Mutating a minibinder against an ArsR-type helix-turn-helix protein

The target was an HTH ArsR-type domain-containing protein from Gemmatimonadota.

Target sequence: MCEVRCIDPAAVARVRADLPTSTSVERASHRLRLLGDPTRLRLLAALACTEELCVCDLTLLVASAPGPTVSESAVSHALRSLRLAGIVAFRKHRRVAYYRLTDPTVQRMLAHLFEAQASPGLDEESFSSSA

Starting minibinder sequence: PRPGESRAEARARIQAQIREAVREAARSPAAREDMAAALRSGSLEAIRQLGLELYLEFARNNGLDDEPDEVVDEVFESEAFLREIRALIRELLQ

Predicted complex (target, then binder):
């Protein structure tokens, strides 16, 4: 039955009608390539936890993670790349740039990506919860 | 604001700082790519956003904490100045 040519023309027609456009696929691919960077993911995870963060606080949060030290200049460049892609935006207040997540698709992706790290059946929040 | 400095003098000083921030950033290949992207957009708003990001980073790195925020905002609202910055970026990318 499913040998070399297992074709269901009705199923193919239905699926083809629901496939995303080539342009939509290319845009999604570009977005995923930008997200495929650990520094950018850490910045976005931090921004997903609150409304806004300045570059100094984002640098501190990324520097707290295990691994190579990330300079403030590298954080600034990563944020600029994300802004140019429309994933974050910033506003100036006094001498400080505050960044926020503005892409709802990315926000939903981050929620799923890091929710999956929670232990099923165990409540890991009880180890370090504080109010 | 600095003692004895007029608003016009503060504007000129901040404009000079912004030009220097852009020149310094142009030494970095990553920032040069960002500059090229801003030029391709054809938008002065893209120039404003990039310029502001570069200036704020420059100001932090150089201890420019006492610059008057109102004047900084006013400079980045000037289309004439943003066109000068765009021209500077074009020159630096050649």
């Amino acid at each position: 039955m499913c040998e070399v040519r297992c074709i269901d023309p009705a199923a193919v027609a239905r699926v083809r009608a629901d496939l995303p456009t080539s342009t939509s696929v290319e845009r999604a691919s570009h977005r995923l390539r930008l997200l495929g960077d650990p520094t950018r993911l850490r910045l976005l995870a931090a921004l997903a936890c609150t409304e806004e963060l300045c570059v100094c606080d984002l640098t501190l949060l990324v520097a707290s993670a295990p691994g190579p030290t990330v300079s403030e200049s590298a954080v600034s460049h990563a944020l600029r790349s994300l802004r140019l892609a429309g994933i974050v935006a910033f506003r100036k207040h006094r001498r400080v740039a505050y960044y926020r997540l503005t892409d709802p698709t990315v926000q939903r992706m981050l929620a799923h990506l890091f929710e999956a790290q929670a232990s099923p059946g165990l409540d890991e929040e009880s180890f370090s919860s504080s109010a | 604001p600095r003692p004895g400095e007029s608003r016009a003098e503060a504007r000129a000083r901040i404009q000079a700082q912004i030009r220097e921030a852009v020149r310094e950033a142009a030494r970095s290949p990553a920032a040069r790519e960002d500059m090229a992207a801003a030029l391709r957009s054809g938008s002065l708003e893209a120039i404003r956003q990039l310029g502001l990001e570069l200036y704020l980073e420059f100001a932090r790195n150089n201890g420019l904490d006492d610059e008057p925020d109102e004047v900084v905002d006013e400079v980045f609202e000037s289309e004439a100045f943003l066109r000068e910055i765009r021209a500077l970026i074009r020159e630096l990318l050649q």

Nothing here rests on binding measurements; every structure and every effect is a prediction.

The starting design served as the reference for the first variant, Leu56Met/Glu67Val. Binder Leu56 lay against target Lys92, Arg95 and Ala97, and the backbone of loop residue Glu67 hydrogen-bonded to Arg95. Predicted binding was essentially unchanged, so the reference stayed. Met56 kept leucine's partners and also reached target Phe90 and Val96, suggesting that a flexible hydrophobic chain fitted here. Val67 only packed against Arg95, which gained a hydrogen bond from the binder's Leu64 backbone.

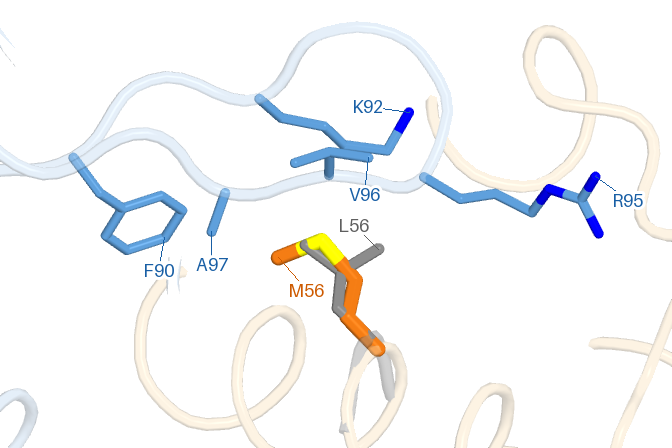
Leu56Met beside target Phe90, Lys92, Arg95, Val96 and Ala97, with the old side chain gray, the new one orange and target residues blue. Only one of the repeated predictions is pictured each time, with dashes for its possible hydrogen bonds; some don't hold up in repeat predictions, and the text doesn't count them.

Asp34Phe/Glu57Gln changed binder acids that each formed a salt bridge with target Arg80; Asp34 also touched Leu84. This variant was predicted to impair binding greatly. Phe34 rested on target His77, Arg80 and Leu84, while Gln57 only grazed Ser76 and Arg80. Binder Glu53 picked up a salt bridge to Arg80, but apparently neither that nor the aromatic packing made up for the lost charges.

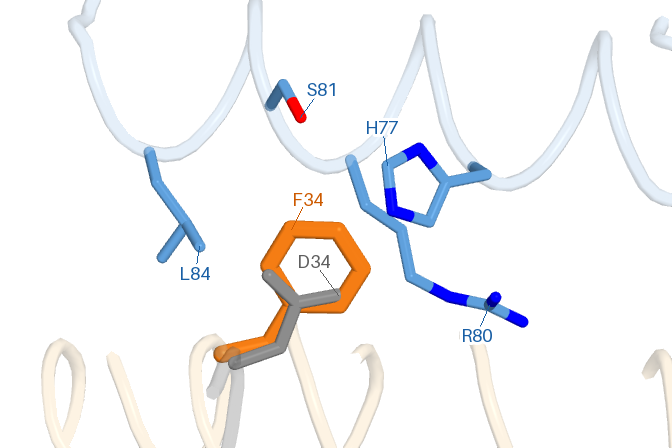
Asp34Phe with target His77, Arg80, Ser81 and Leu84.

Next came Glu53Phe/Val72Trp. Binder Glu53 packed against target Arg80, Arg83 and Phe90, formed a salt bridge with Arg83 and hydrogen-bonded to Tyr99, while binder Val72 touched Lys92. Binding was predicted to be severely impaired, and no reliable complex emerged. Phenylalanine cannot replace glutamate's polar bonds, though the bulky tryptophan may also have interfered.

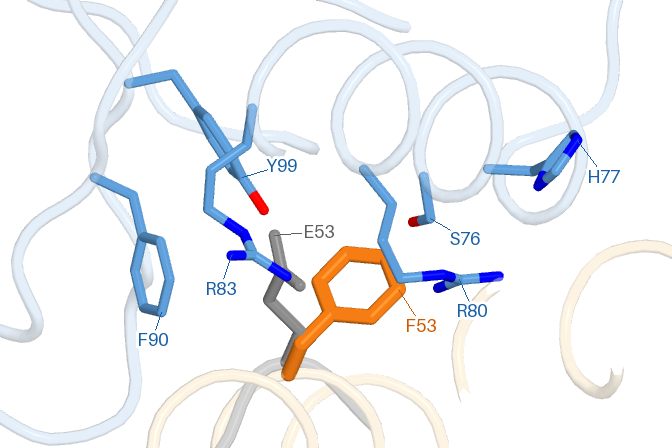
Glu53Phe, overlaid on the reference pose, near target Arg80, Arg83, Phe90 and Tyr99.

Glu67Tyr/Pro68Asp altered a binder loop, where the Glu67 backbone bonded to target Arg95 and Pro68 had no stable contact. The pair was predicted to improve binding and became the reference. Neither new residue touched the target consistently in this model, so the contacts did not explain the gain. A change in the loop's preferred shape is one possibility.

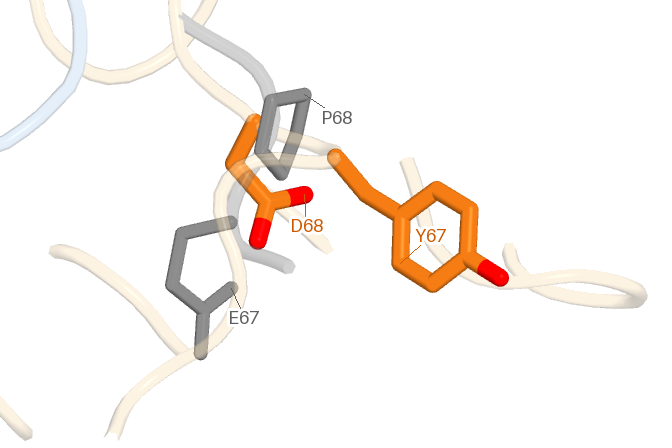
Glu67Tyr/Pro68Asp, with the old binder overlaid on the new pose and no target residue near enough to draw.

In Gln49Glu/Leu52Phe, the binder lost a glutamine that touched target Arg83 and Phe90 and a leucine that touched Phe90 and Lys92. The mutations were predicted to impair binding. Both new residues kept those partners, Glu49 added a salt bridge to Arg83, and binder Glu53 now packed on Tyr99. Binder Val72, however, lost contact with Lys92. The larger ring may have disturbed nearby packing, and an added salt bridge was no guarantee of a better design.

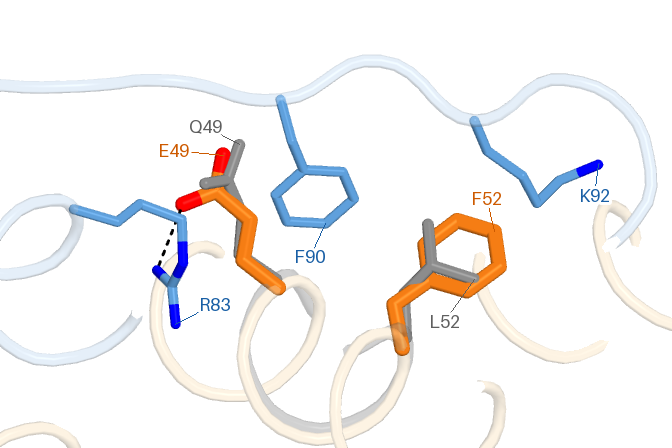
Gln49Glu/Leu52Phe beside target Arg83, Phe90 and Lys92.

Ala30His/Leu56Tyr enlarged binder Ala30, which sat against target His77, and Leu56, which met Lys92, Arg95 and Ala97. The prediction was a sharp impairment of binding, with no dependable pose. Either ring could have crowded its site, and the variant could not separate them.

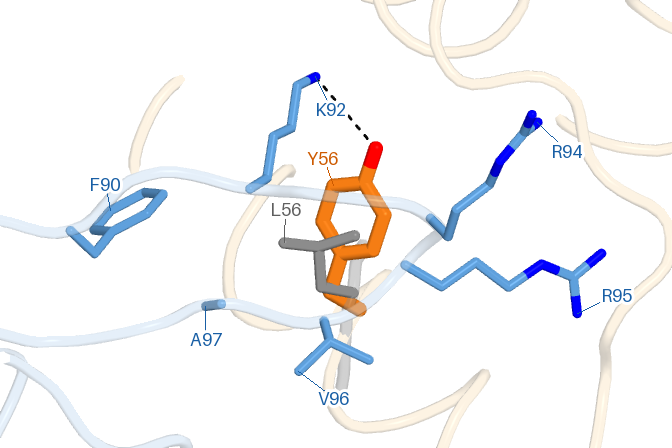
Leu56Tyr among target Phe90, Lys92, Arg95 and Ala97.

Glu53Arg/Gly63Asn reversed the charge of the binder glutamate that bonded to target Arg83 and Tyr99, and replaced a loop glycine with no lasting target contact. It was predicted to impair binding heavily, and the binder could not be placed with confidence. An arginine facing target Arg80 and Arg83 would probably be repelled, although the loop may also have needed glycine's backbone freedom.

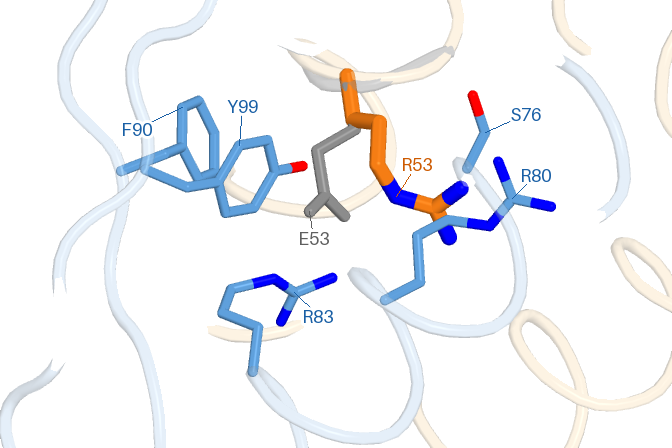
Glu53Arg, superposed on the reference pose, near target Arg80, Arg83, Phe90 and Tyr99.

Leu56Ile/Glu79Asp combined a change to the binder leucine on target Lys92, Arg95 and Ala97 with one at Glu79, which made no regular contact. Predicted binding was greatly impaired. Ile56 retained only Lys92, binder Val72 lost its contact with that lysine, and Asp79 stayed off the target. Isoleucine branches closer to the backbone than leucine and may have fitted less well, but aspartate could also have weakened the helix at position 79.

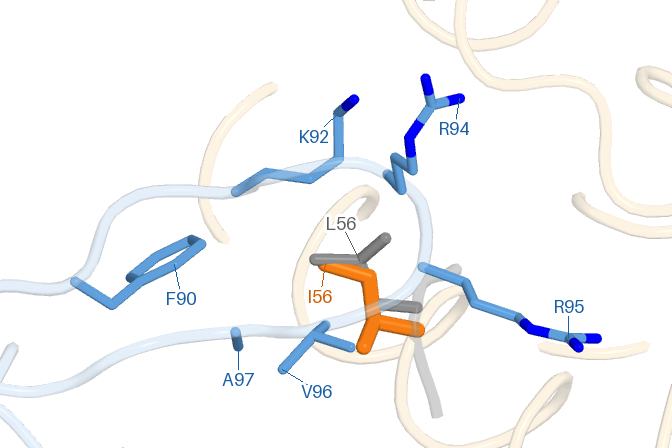
Leu56Ile beside target Lys92, Arg95, Val96 and Ala97.

The next variant was Glu33Val/Arg60Leu. Binder Glu33 only brushed target His77, whereas Arg60 lay against target Cys56 and formed a salt bridge with target Glu72. A large impairment of binding was predicted, without a trustworthy complex. Losing the charge pair seemed the likelier cause, since leucine offers nothing to a glutamate, though valine is also a poor helix former.

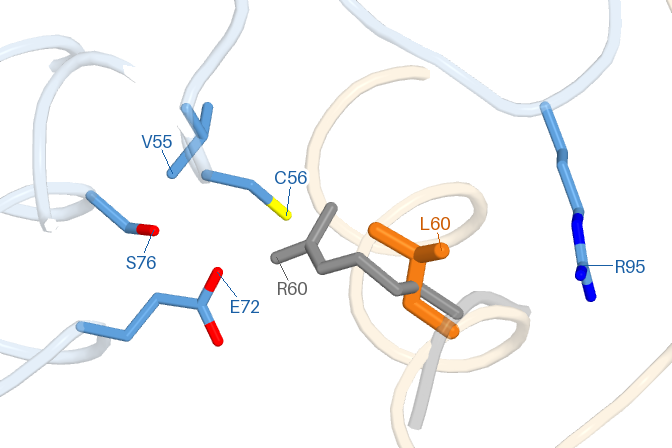
Arg60Leu, overlaid on the reference pose, near target Val55, Cys56 and Glu72.

Glu53His/Leu54Glu removed the binder acid that engaged target Arg83 and Tyr99 and put one next door, where Leu54 lightly touched Arg80. This was predicted to impair binding severely, and no convincing pose was found. Adjacent helix residues point about 100 degrees apart, so Glu54 was probably unable to take over from Glu53.

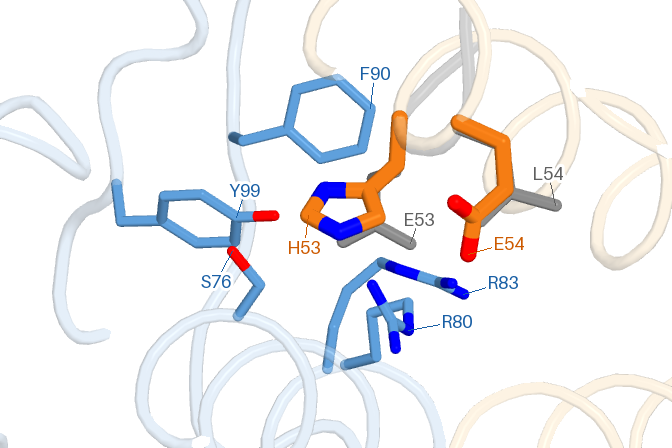
Glu53His/Leu54Glu, placed on the reference pose, with target Arg80, Arg83, Phe90 and Tyr99.

Leu56Ile/Leu64Glu revisited the binder leucine on target Lys92, Arg95 and Ala97, along with Leu64, whose backbone hydrogen-bonded to Arg95. Binding was predicted to be impaired. This time Ile56 kept all of leucine's partners and added Val96, so isoleucine did not inevitably lose them. Glu64 and binder Ala59 packed against Arg95, but the backbone bond at 64 disappeared, which may have contributed to the decline.

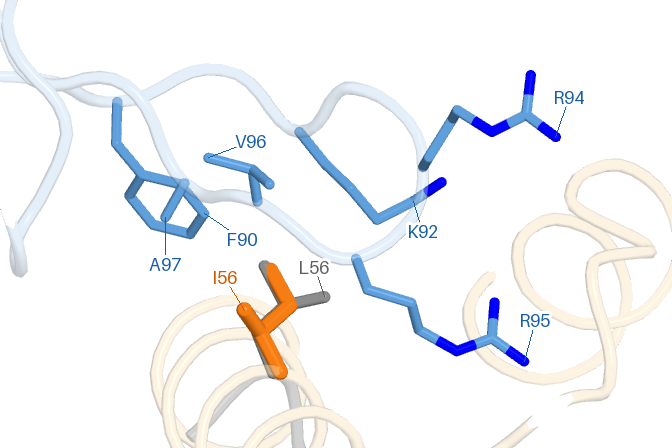
Leu56Ile with target Phe90, Lys92, Arg95, Val96 and Ala97.

Leu56Trp/Leu64Asn changed the same binder residues, both of which contacted target Arg95. The pair was predicted to impair binding greatly and gave no credible complex. Tryptophan, like tyrosine before it, may have been too large for position 56, while asparagine could have unsettled the loop.

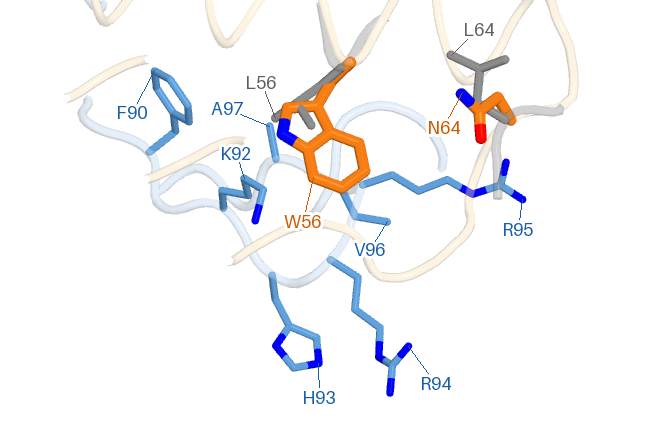
Leu56Trp/Leu64Asn, superposed on the reference pose, beside target Lys92, Arg94, Arg95 and Ala97.

Glu33Asp/Glu53Lys shortened the binder acid at the edge of target His77 and replaced the one bonded to Arg83 and Tyr99. Predicted binding was sharply impaired, with the binder's position left uncertain. Lysine would bring a positive charge between target Arg80 and Arg83, a more plausible cause than the conservative mutation at 33.

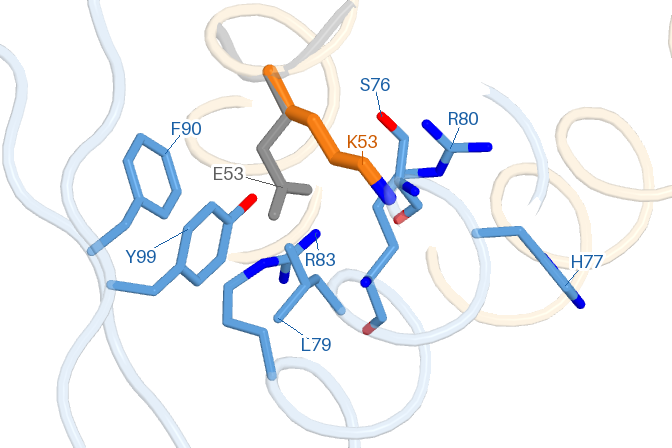
Glu53Lys, overlaid on the reference pose, near target Arg80, Arg83, Phe90 and Tyr99.

Glu53Arg/Arg60Val replaced the binder's salt-bridge partners for target Arg83 and target Glu72. It was predicted to impair binding severely, again without a reliable pose. Neither new side chain complemented the charge opposite it, so both may have contributed.

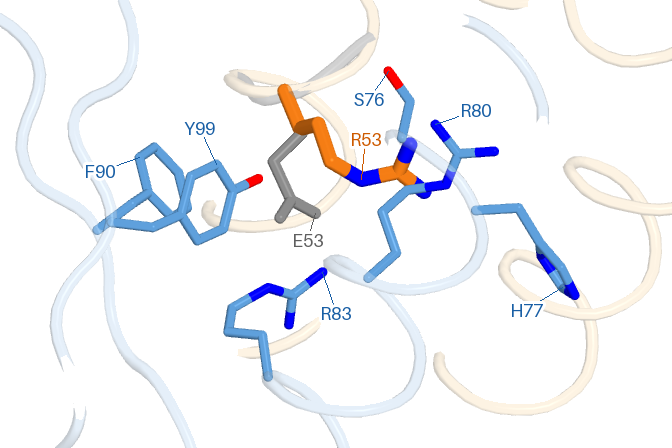
Glu53Arg, placed on the reference pose, with target Ser76, Arg80, Arg83 and Tyr99.

Leu56Ala/Gly63Ala trimmed the binder side chain lying on target Lys92, Arg95 and Ala97 and added a methyl group to a glycine without steady contacts. The result was a large predicted impairment of binding and no well-defined complex. Alanine probably left a gap at 56, though restricting the loop at 63 could also have mattered.

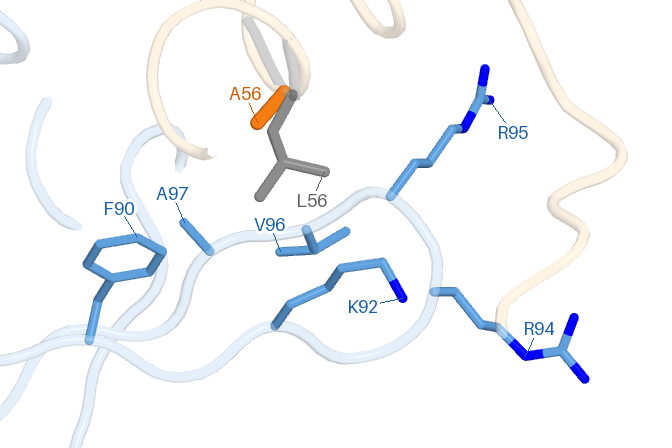
Leu56Ala, superposed on the reference pose, among target Phe90, Lys92, Arg95 and Ala97.

Ala30Glu/Glu33Asp concerned the binder residues near target His77, which Ala30 packed against and Glu33 scarcely reached. This variant was predicted to improve binding and became the reference, keeping Tyr67 and Asp68. Glu30 still packed on His77, and Asp33 had no stable contact. In the new model, binder Asp34 hydrogen-bonded to His77 and Ser81. A longer, acidic side chain may suit the histidine, but neither mutation could be credited alone. The presence of Asp33 here also supported blaming Lys53 for the decline of Glu33Asp/Glu53Lys.

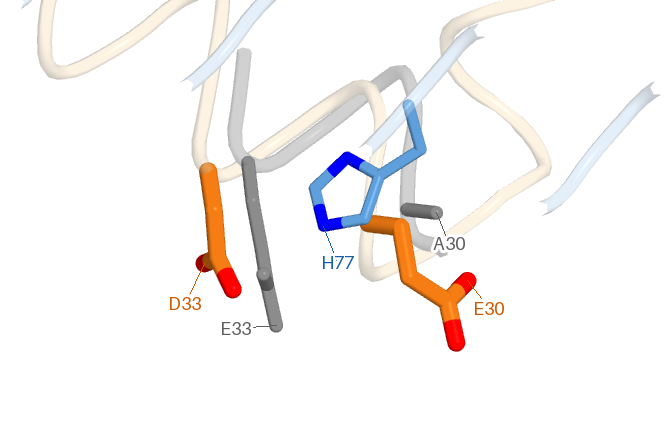
Ala30Glu/Glu33Asp beside target His77.

Asp34Tyr/Asp73Gly followed. Binder Asp34 bonded to target His77, Ser81 and Arg80, and binder Asp73 formed a salt bridge with Lys92. Binding was predicted to be greatly impaired, and no dependable pose remained. Removing acids from separate basic patches was the likely reason, in keeping with the earlier variant that put a ring at 34.

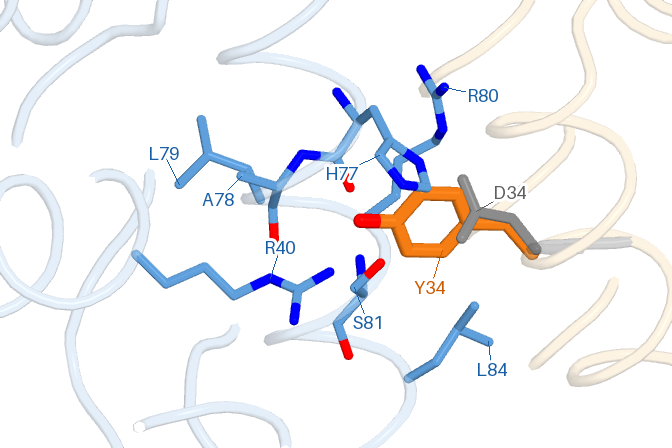
Asp34Tyr, overlaid on the reference pose, near target His77, Arg80, Ser81 and Leu84.

Glu30Gly/Asp73Gly stripped away the binder side chains that met target His77 and Lys92. These mutations were predicted to impair binding heavily, leaving the arrangement of the complex unresolved. Besides removing contacts, glycine tends to destabilize helices, and both positions were helical.

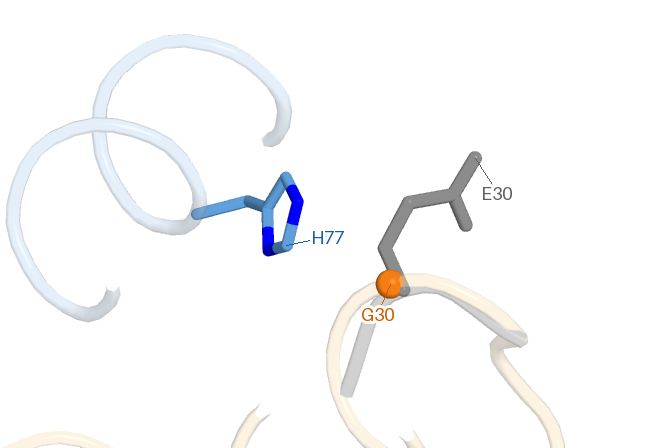
Glu30Gly, placed on the reference pose, beside target His77.

Leu50Tyr/Asp73Phe introduced rings at binder Leu50, which just skimmed target Arg80 and Arg83, and at Asp73, the salt-bridge partner of Lys92. A severe impairment of binding was predicted, with no convincing complex. Every variant lacking Asp73 had fared this way, suggesting that its charge mattered, although each carried another mutation.

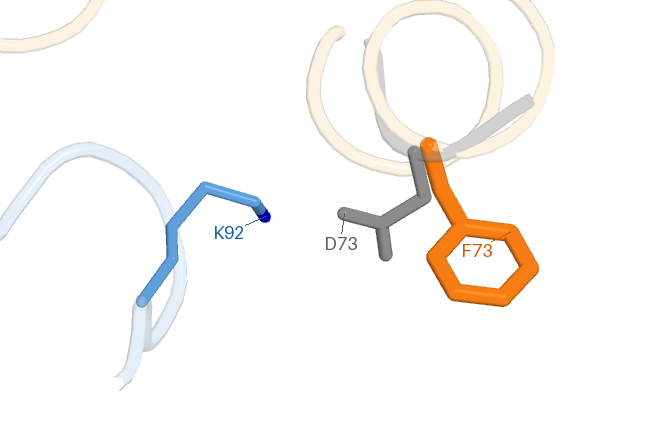
Asp73Phe, superposed on the reference pose, beside target Lys92.

The best design overall was the reference carrying Ala30Glu/Glu33Asp/Glu67Tyr/Pro68Asp. It was predicted to bind far better than the starting design, with a confidently modelled interface. In this model, binder Tyr67 packed against target Arg94 and Arg95 and hydrogen-bonded to the Arg94 backbone, contacts not seen consistently when it was introduced. Binder Asp69 also formed a salt bridge with Lys92.

Final minibinder sequence: PRPGESRAEARARIQAQIREAVREAARSPEARDDMAAALRSGSLEAIRQLGLELYLEFARNNGLDDYDDEVVDEVFESEAFLREIRALIRELLQ

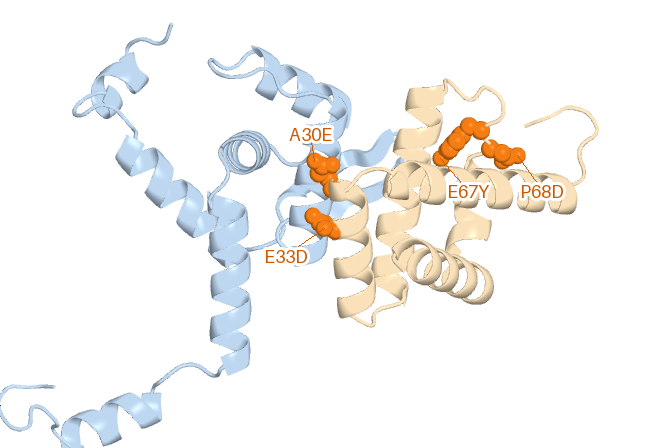
The final complex, with the target pale blue, the binder pale orange and side chains that differ from the start as orange spheres.

Overall, the predictions favored acidic binder residues facing this largely basic surface: Glu53 for target Arg83 and Tyr99, Asp34 and Glu57 for Arg80, and Asp73, alongside Asp69, for Lys92. Binder Arg60 supplied the opposite charge for target Glu72. Medium-sized hydrophobic side chains suited the target's strands, with Leu52 on Phe90 and Lys92, and leucine or possibly methionine at 56. At the edges, the models favored Glu30 with Asp33 near target His77, and a loop carrying Gly63, Leu64, Tyr67 and Asp68 near Arg94 and Arg95.

The predictions disfavored replacing Glu53 with a basic or aromatic residue, putting rings at 34, removing the charge at 60 or 73, and using alanine, isoleucine or a large ring at 56. Because mutations always came in pairs, these preferences are inferences, firmest where several variants agreed. Both predicted gains came from the margins of the interface and left its established salt bridges in place.